The target is the archaeal large ribosomal subunit protein uL23.

Target sequence: MEVDRAWEVIENPHMTEQAMDMIDQENKLVLMVDLEADKNQVQDAIETLFDVTVEKVNTNITSSAKKKAFVRLSPSDDAMDLATELGMM

Starting nanobody, numbered sequentially along the chain: QVQLQESGGGLVQAGGSLRLSCAASGFTFRFIAMGWYRQAPGKEREFVAWIRRGGSTDYADSVKGRFTISRDNAKNTVYLQMNSLKPEDTAVYYCARPDVSISSFERYWGQGTQVTVSS

Predicted starting complex, target first:
């Protein structure tokens, strides 16, 4: 995926207390993403922008018609480090 | 506070070379992906090059084979080596790192350095 497209796919962090707990406890980031992006495009965007391996992506559509992505990193990568790299921490 | 300071811009003839530098401070540089963008007058800022913390790189198609991004973690510096310069490379070049606001993912930009390529 091209870098500019990757920045269009990942839109903003989801920074609730529960989402922040998932970073430390589940090695997982919660992000708001392009409504038209599928799980593979979300994975590709994160792996395009950063030197990490994504293990799994789950998505759902919220009541406000936005797409939320749950991005779990491989055990060899630390979601806390990625959150820091994104400026979330 | 995060600071990005670009340098190395100037006037160069077509076919020439320049090396841009971006001195970074205020964050743990070796953990952060970095990049270069450029903006010509009257145009939108466009992607040029990206380097990840592990050293892997990506380039815009328009600069592949001519430009090389690199990083020196000991000096907290990102470089852009620009070879075979063309008049269409004329722009203000910005160093960038990832950043986030509460409402969006963004990039933190330096002040920019002017590159002018004469024919």
């Amino acid at each position: 995926m091209e870098v500019d497209r990757a920045w269009e796919v990942i839109e903003n962090p989801h920074m609730t207390e529960q989402a922040m707990d998932m970073i430390d406890q589940e090695n997982k980031l919660v992000l708001m993403v392009d409504l038209e992006a599928d799980k593979n495009q979300v994975q590709d965007a994160i792996e395009t922008l950063f030197d990490v391996t994504v293990e799994k992506v789950n998505t759902n559509i919220t009541s406000s018609a936005k797409k939320k992505a749950f991005v779990r990193l491989s055990p060899s990568d630390d979601a806390m480090d990625l959150a820091t790299e994104l400026g979330m921490m | 506070q995060v600071q990005l300071q670009e340098s190395g811009g100037g006037l160069v003839q077509a076919g020439g070379s320049l090396r841009l530098s971006c001195a970074a401070s205020g964050f743990t540089f070796r953990f952060i992906a970095m990049g270069w963008y450029r903006q010509a007058p009257g145009k939108e800022r466009e992607f040029v090059a990206w380097i990840r913390r592990g050293g892997s790189t990506d380039y815009a198609d328009s600069v592949k084979g001519r430009f090389t991004i690199s990083r020196d973690n000991a000096k907290n510096t990102v470089y852009l080596q620009m070879n075979s310069l063309k008049p269409e490379d004329t722009a203000v070049y910005y160093c960038a790192r990832p950043d986030v606001s509460i409402s969006s993912f963004e990039r933190y930009w330096g002040q920019g350095t002017q590159v002018t390529v004469s024919s």

All structures and outcomes described here are computed predictions, and none has been measured in the laboratory.

The first step is D99M, in the binder's CDR3, where the aspartate only grazes target Leu86. Predicted affinity is higher, and the variant becomes the parent, the design on which further mutations are made. Methionine is just as marginal a contact, and binder Phe105 stops resting against target Trp7. Removing a charge near a nonpolar side chain may help, but the contacts do not explain the gain.

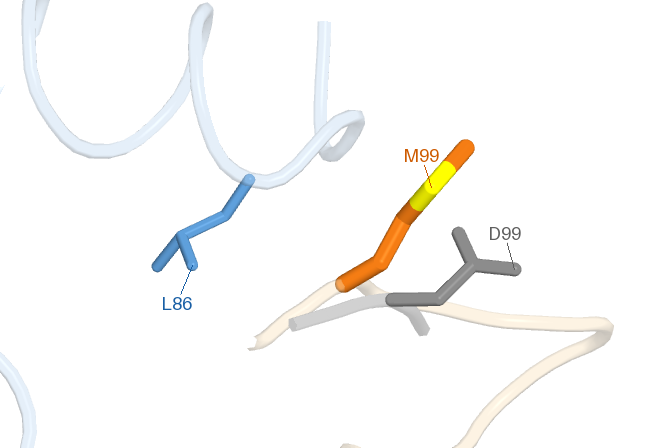
D99M beside target Leu86, with the old side chain in gray, the new one in orange and the target in blue. Throughout, dashed lines are the polar contacts of just the one model drawn; a bond that most other predictions lack is treated as absent in the text.

The next step pairs T28K in CDR1 with R107I in CDR3. Binder Thr28 hydrogen-bonds to target Glu85 through both backbone and side chain, while Arg107 lies against target Trp7. The modelled interface deteriorates, and the parent stays. Ile107 still meets Trp7, and Lys28 touches Glu85 without the hydrogen bonds. Their loss is a plausible cost despite lysine's complementary charge, although the two mutations cannot be judged separately.

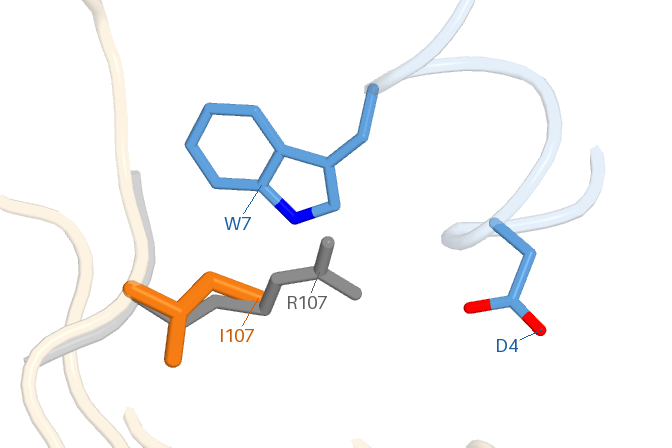
R107I with target Asp4 and Trp7.

I102L alters a CDR3 residue that has no lasting contact with the target. The modelled interface improves, so the mutation is kept. Leucine finds no steady partner either, though binder Phe31 now leans on target Glu85. Any benefit is probably indirect, perhaps through the shape of the loop.

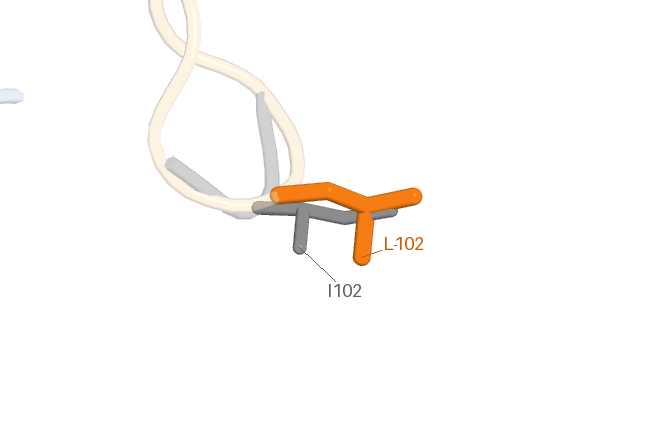
I102L, with no target residue near enough to be drawn.

E106L replaces a CDR3 glutamate at the fringe of target Trp7. Predicted affinity is essentially unchanged, and the parent is retained. Leucine only brushes the same ring, which suggests that added hydrophobicity brings little without a close fit.

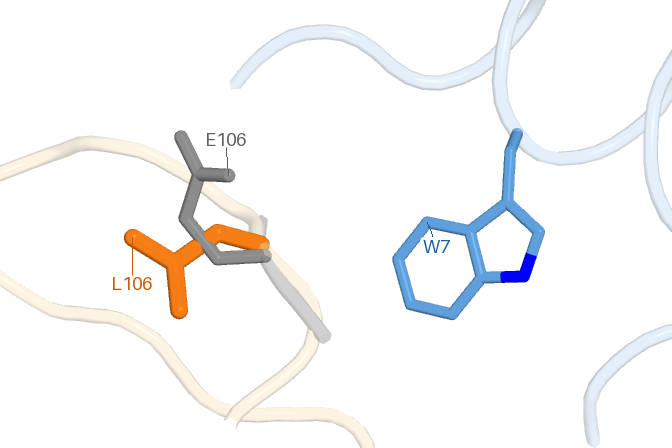
E106L beside target Trp7.

R52S and V100I are made together. In CDR2, Arg52 hydrogen-bonds to the backbone of target Thr48 and lies along that residue and Asp51. In CDR3, Val100 sits against target Pro13 and Leu86, with a main-chain hydrogen bond to the latter. Predicted affinity is lower, and both mutations are dropped. Ser52 bonds to Asp51 but gives up Thr48, while Ile100 adds target Met88 as binder Phe105 loses it. The serine may be too short, or the isoleucine may crowd Phe105.

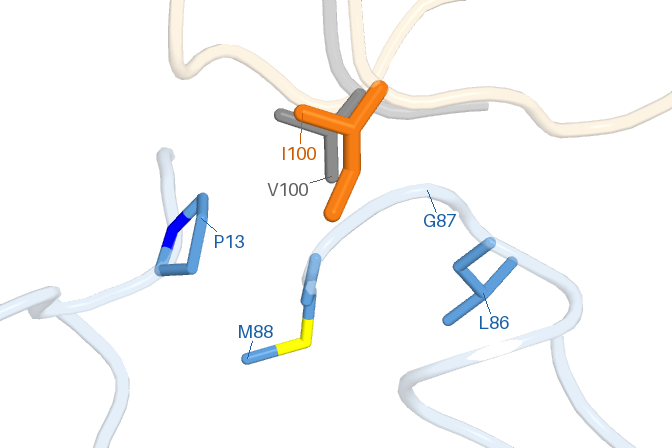
V100I among target Pro13, Leu86, Gly87 and Met88.

A33W exchanges a CDR1 alanine that lightly touches target Leu49. The modelled interface deteriorates sharply, and the variant is set aside. It cannot be placed reliably on the target, so its contacts are unknown. The likeliest reading is that an indole ring needs more room than this position offers.

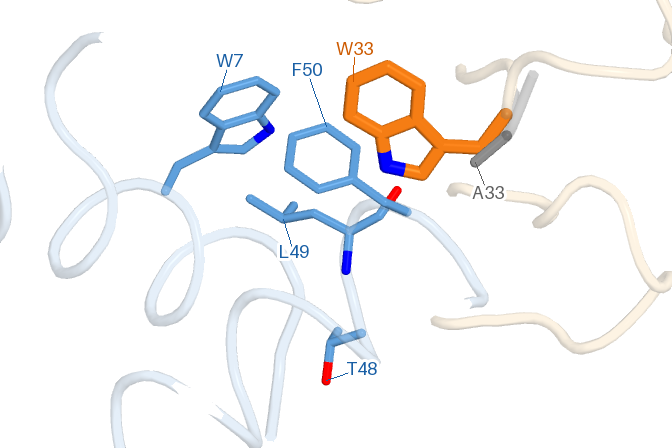
A33W with target Trp7, Thr48, Leu49 and Phe50.

In CDR3, P98G replaces a proline that nestles against target Trp7 and Phe50. Predicted affinity is much lower, so the proline stays. No dependable binding geometry emerges. Glycine removes a nonpolar ring from between two aromatic partners and loosens the backbone, and either effect could account for the loss.

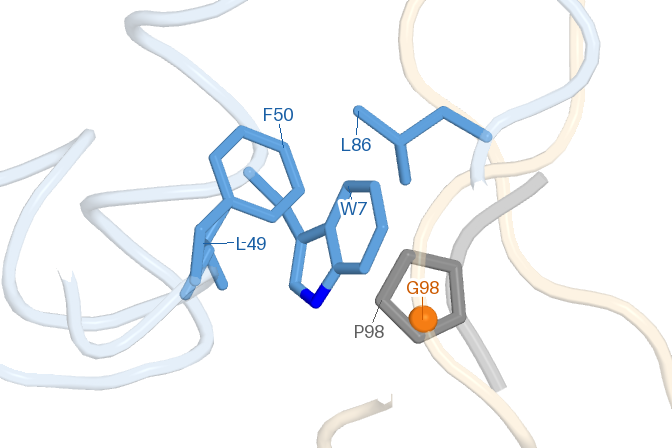
P98G laid onto the parent's pose, with target Trp7, Leu49, Phe50 and Leu86.

The following step combines S56I and F105T. Ser56, in CDR2, has no stable partner. Phe105, in CDR3, contacts target Ile10, Glu11, Asn12, Pro13, Leu31 and Met88, and its backbone hydrogen-bonds to that of Glu11. The modelled interface deteriorates, and neither mutation is adopted. Ile56 remains unengaged. Thr105 keeps the backbone bond but touches only target Trp7, Ile10 and Phe50, and several CDR2 contacts rearrange. Threonine probably fills the site less well than a phenyl ring, though the pairing leaves this unproven.

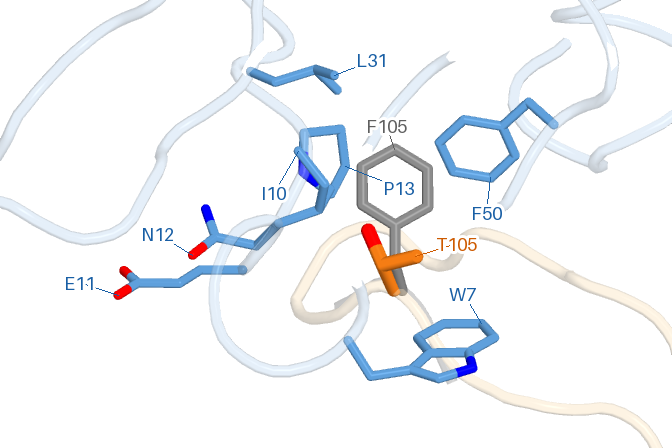
F105T with target Trp7, Ile10 to Pro13, Leu31 and Phe50.

T28H and F105R come next, changing the threonine bonded to target Glu85 and the phenylalanine seated along target Ile10 to Pro13. The result is a far lower predicted affinity, and the parent stands. The model settles on no trustworthy arrangement. Placing a charge in a largely nonpolar site is a likely penalty, and histidine may also disturb the bonds to Glu85.

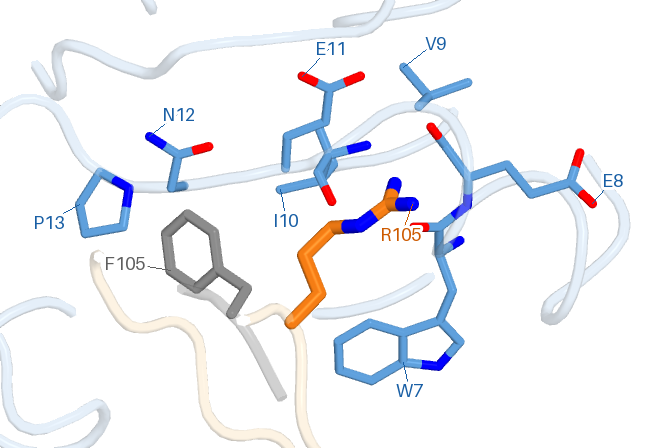
F105R laid onto the parent's pose, with target residues Trp7 to Pro13.

E106D shortens the binder glutamate that skims target Trp7. Predicted affinity is higher, and this variant becomes the parent. Aspartate is equally peripheral, but hydrogen bonds appear elsewhere, from binder Ser104 to target Asn12 and from the backbone of binder Arg53 to target Asp51. Since leucine was neutral here, charge alone seems an unlikely explanation; the shorter side chain may favor a better loop conformation.

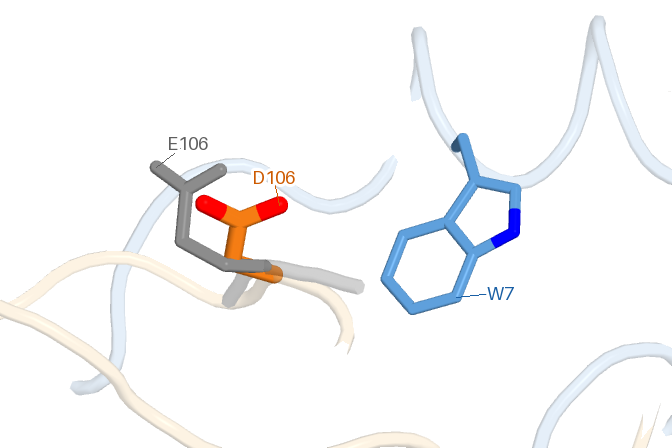
E106D beside target Trp7.

I32N changes a CDR1 isoleucine that makes only glancing contact with target Glu85 and Leu86. The modelled interface deteriorates greatly, and isoleucine is retained. Asn32 presses against Glu85 and the backbone of binder Ala33 bonds to it, but binder Thr28 loses a hydrogen bond there and binder Arg53 loses contacts with target Asp51. The isoleucine may support the surrounding loops in a way that a polar amide cannot.

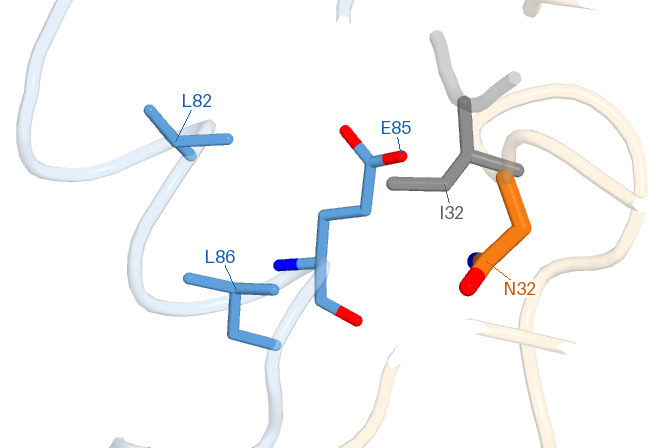
I32N with target Leu82, Glu85 and Leu86.

S103G and S104T alter neighboring CDR3 serines that both hydrogen-bond to target Asn12, the first through its backbone. The modelled interface improves, and both are carried forward. In this model the new residues only skirt target Asn12 and Pro13, while binder Val100 trades its packing against target Leu86 for Gly87 and Met88. A flexible glycine beside a branched threonine may let the loop reseat, but neither can be credited alone.

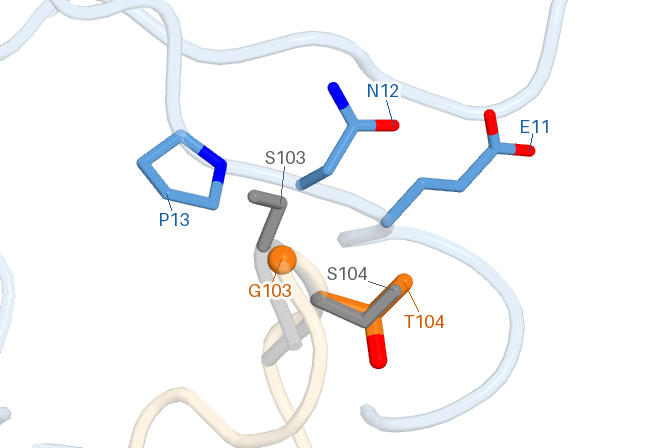
S103G and S104T with target Glu11, Asn12 and Pro13.

In CDR2, G54Y replaces a glycine whose backbone hydrogen-bonds to target Asp51. Predicted affinity stays about level, so the parent is unchanged. Tyrosine loses the bond and scarcely reaches Asp51. Either that bond contributes little, or something not evident in the contacts offsets its loss.

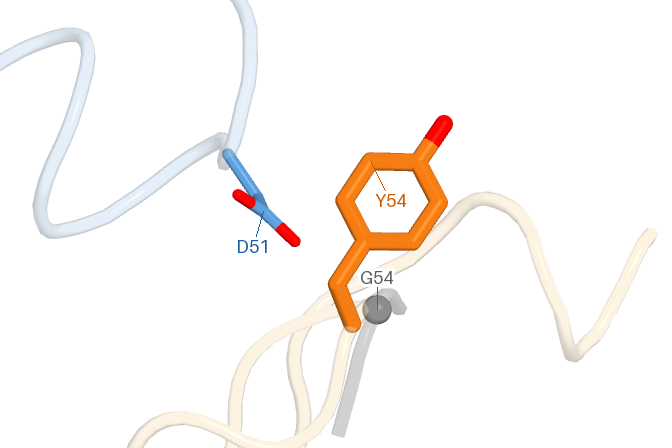
G54Y beside target Asp51.

F105N is made alone, at the binder ring that now contacts target Ile10 to Pro13, Leu31, Phe50 and Met88. Predicted affinity is far lower, and the mutation is discarded. The variant has no well-defined position on the target. This step isolates position 105 and, in line with the threonine and arginine variants, suggests that the site needs a large nonpolar side chain.

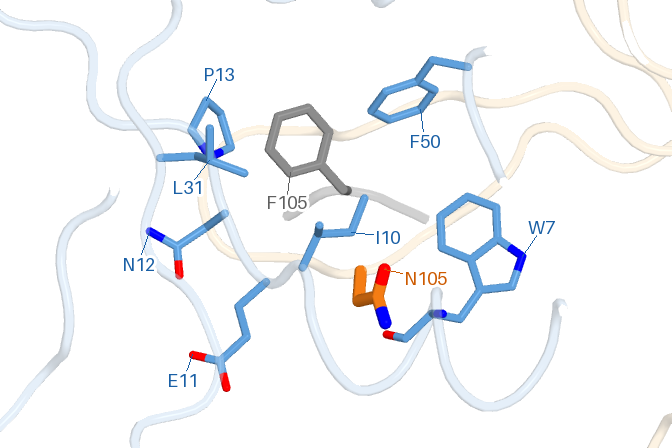
F105N laid onto the parent's pose, with target Trp7, Ile10 to Pro13, Leu31 and Phe50.

F31L and A33S both fall in CDR1, where Phe31 rests on target Glu85 and Ala33 just reaches target Leu49. The modelled interface improves, and the pair joins the parent. Binder Leu31 keeps the Glu85 contact, and Ser33 hydrogen-bonds to the backbone of Leu49, although binder Arg53 loses its backbone bond to target Asp51. A small hydroxyl plausibly finds a partner where tryptophan would not fit, but the leucine may share the credit.

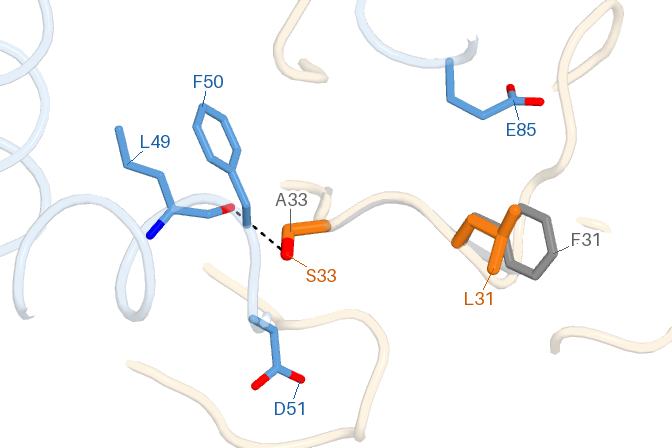
F31L and A33S with target Leu49, Phe50, Asp51 and Glu85.

P98L and R107Y change two CDR3 residues that lie against target Trp7, the proline also meeting target Phe50. Predicted affinity is much lower, and the parent is kept. Leu98 retains both partners and adds target Leu86, and Tyr107 hydrogen-bonds to Trp7. However, binder Tyr37 loses its own bond to Trp7, binder Trp50 loses contacts with target Thr48 and Leu49, and binder Asp61 approaches the similarly charged target Glu2. The local gains seem to come at the expense of the wider fit. Loss of proline is a suspect, given P98G, but tyrosine may contribute.

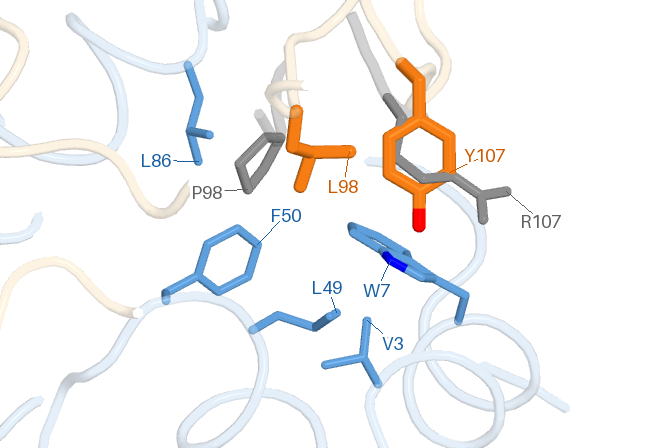
P98L and R107Y with target Val3, Trp7, Leu49, Phe50 and Leu86.

The best design carries F31L, A33S, D99M, I102L, S103G, S104T and E106D. Its predicted affinity is far higher than that of the starting nanobody, and its interface is modelled with confidence.

Final sequence: QVQLQESGGGLVQAGGSLRLSCAASGFTFRLISMGWYRQAPGKEREFVAWIRRGGSTDYADSVKGRFTISRDNAKNTVYLQMNSLKPEDTAVYYCARPMVSLGTFDRYWGQGTQVTVSS

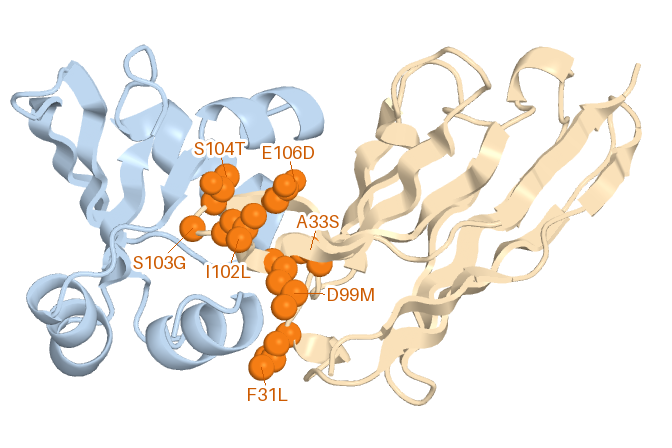
The final complex, with the target in pale blue, the binder in pale orange and the side chains that differ from the start as orange spheres.

The predictions favor a binder with a nonpolar core in CDR3. Position 105 suits a large hydrophobic ring, which covers target Ile10 to Pro13, Leu31, Phe50 and Met88 while its backbone pairs with Glu11. Position 98 suits proline, against target Trp7 and Phe50. Binder Val100 adds compact packing and a main-chain bond to target Leu86, and binder Tyr37 and Arg107 also engage Trp7.

Around this core, the favored design makes hydrogen bonds, many to the target's backbone. Binder Ser33 bonds to target Leu49, binder Trp50 and Arg52 to target Thr48, and binder Thr28 to target Glu85. In the final model, binder Gly103 and Thr104 bond to target Asn12. Residues with little direct contact also count, as the models prefer isoleucine at 32, methionine at 99, leucine at 102 and aspartate at 106.

The predictions argue against polar or charged side chains at 105, bulk at 33, asparagine at 32 and replacement of Pro98. Changes to Thr28, Arg52, Val100 and Arg107 also fare poorly, although that evidence comes only from paired mutations.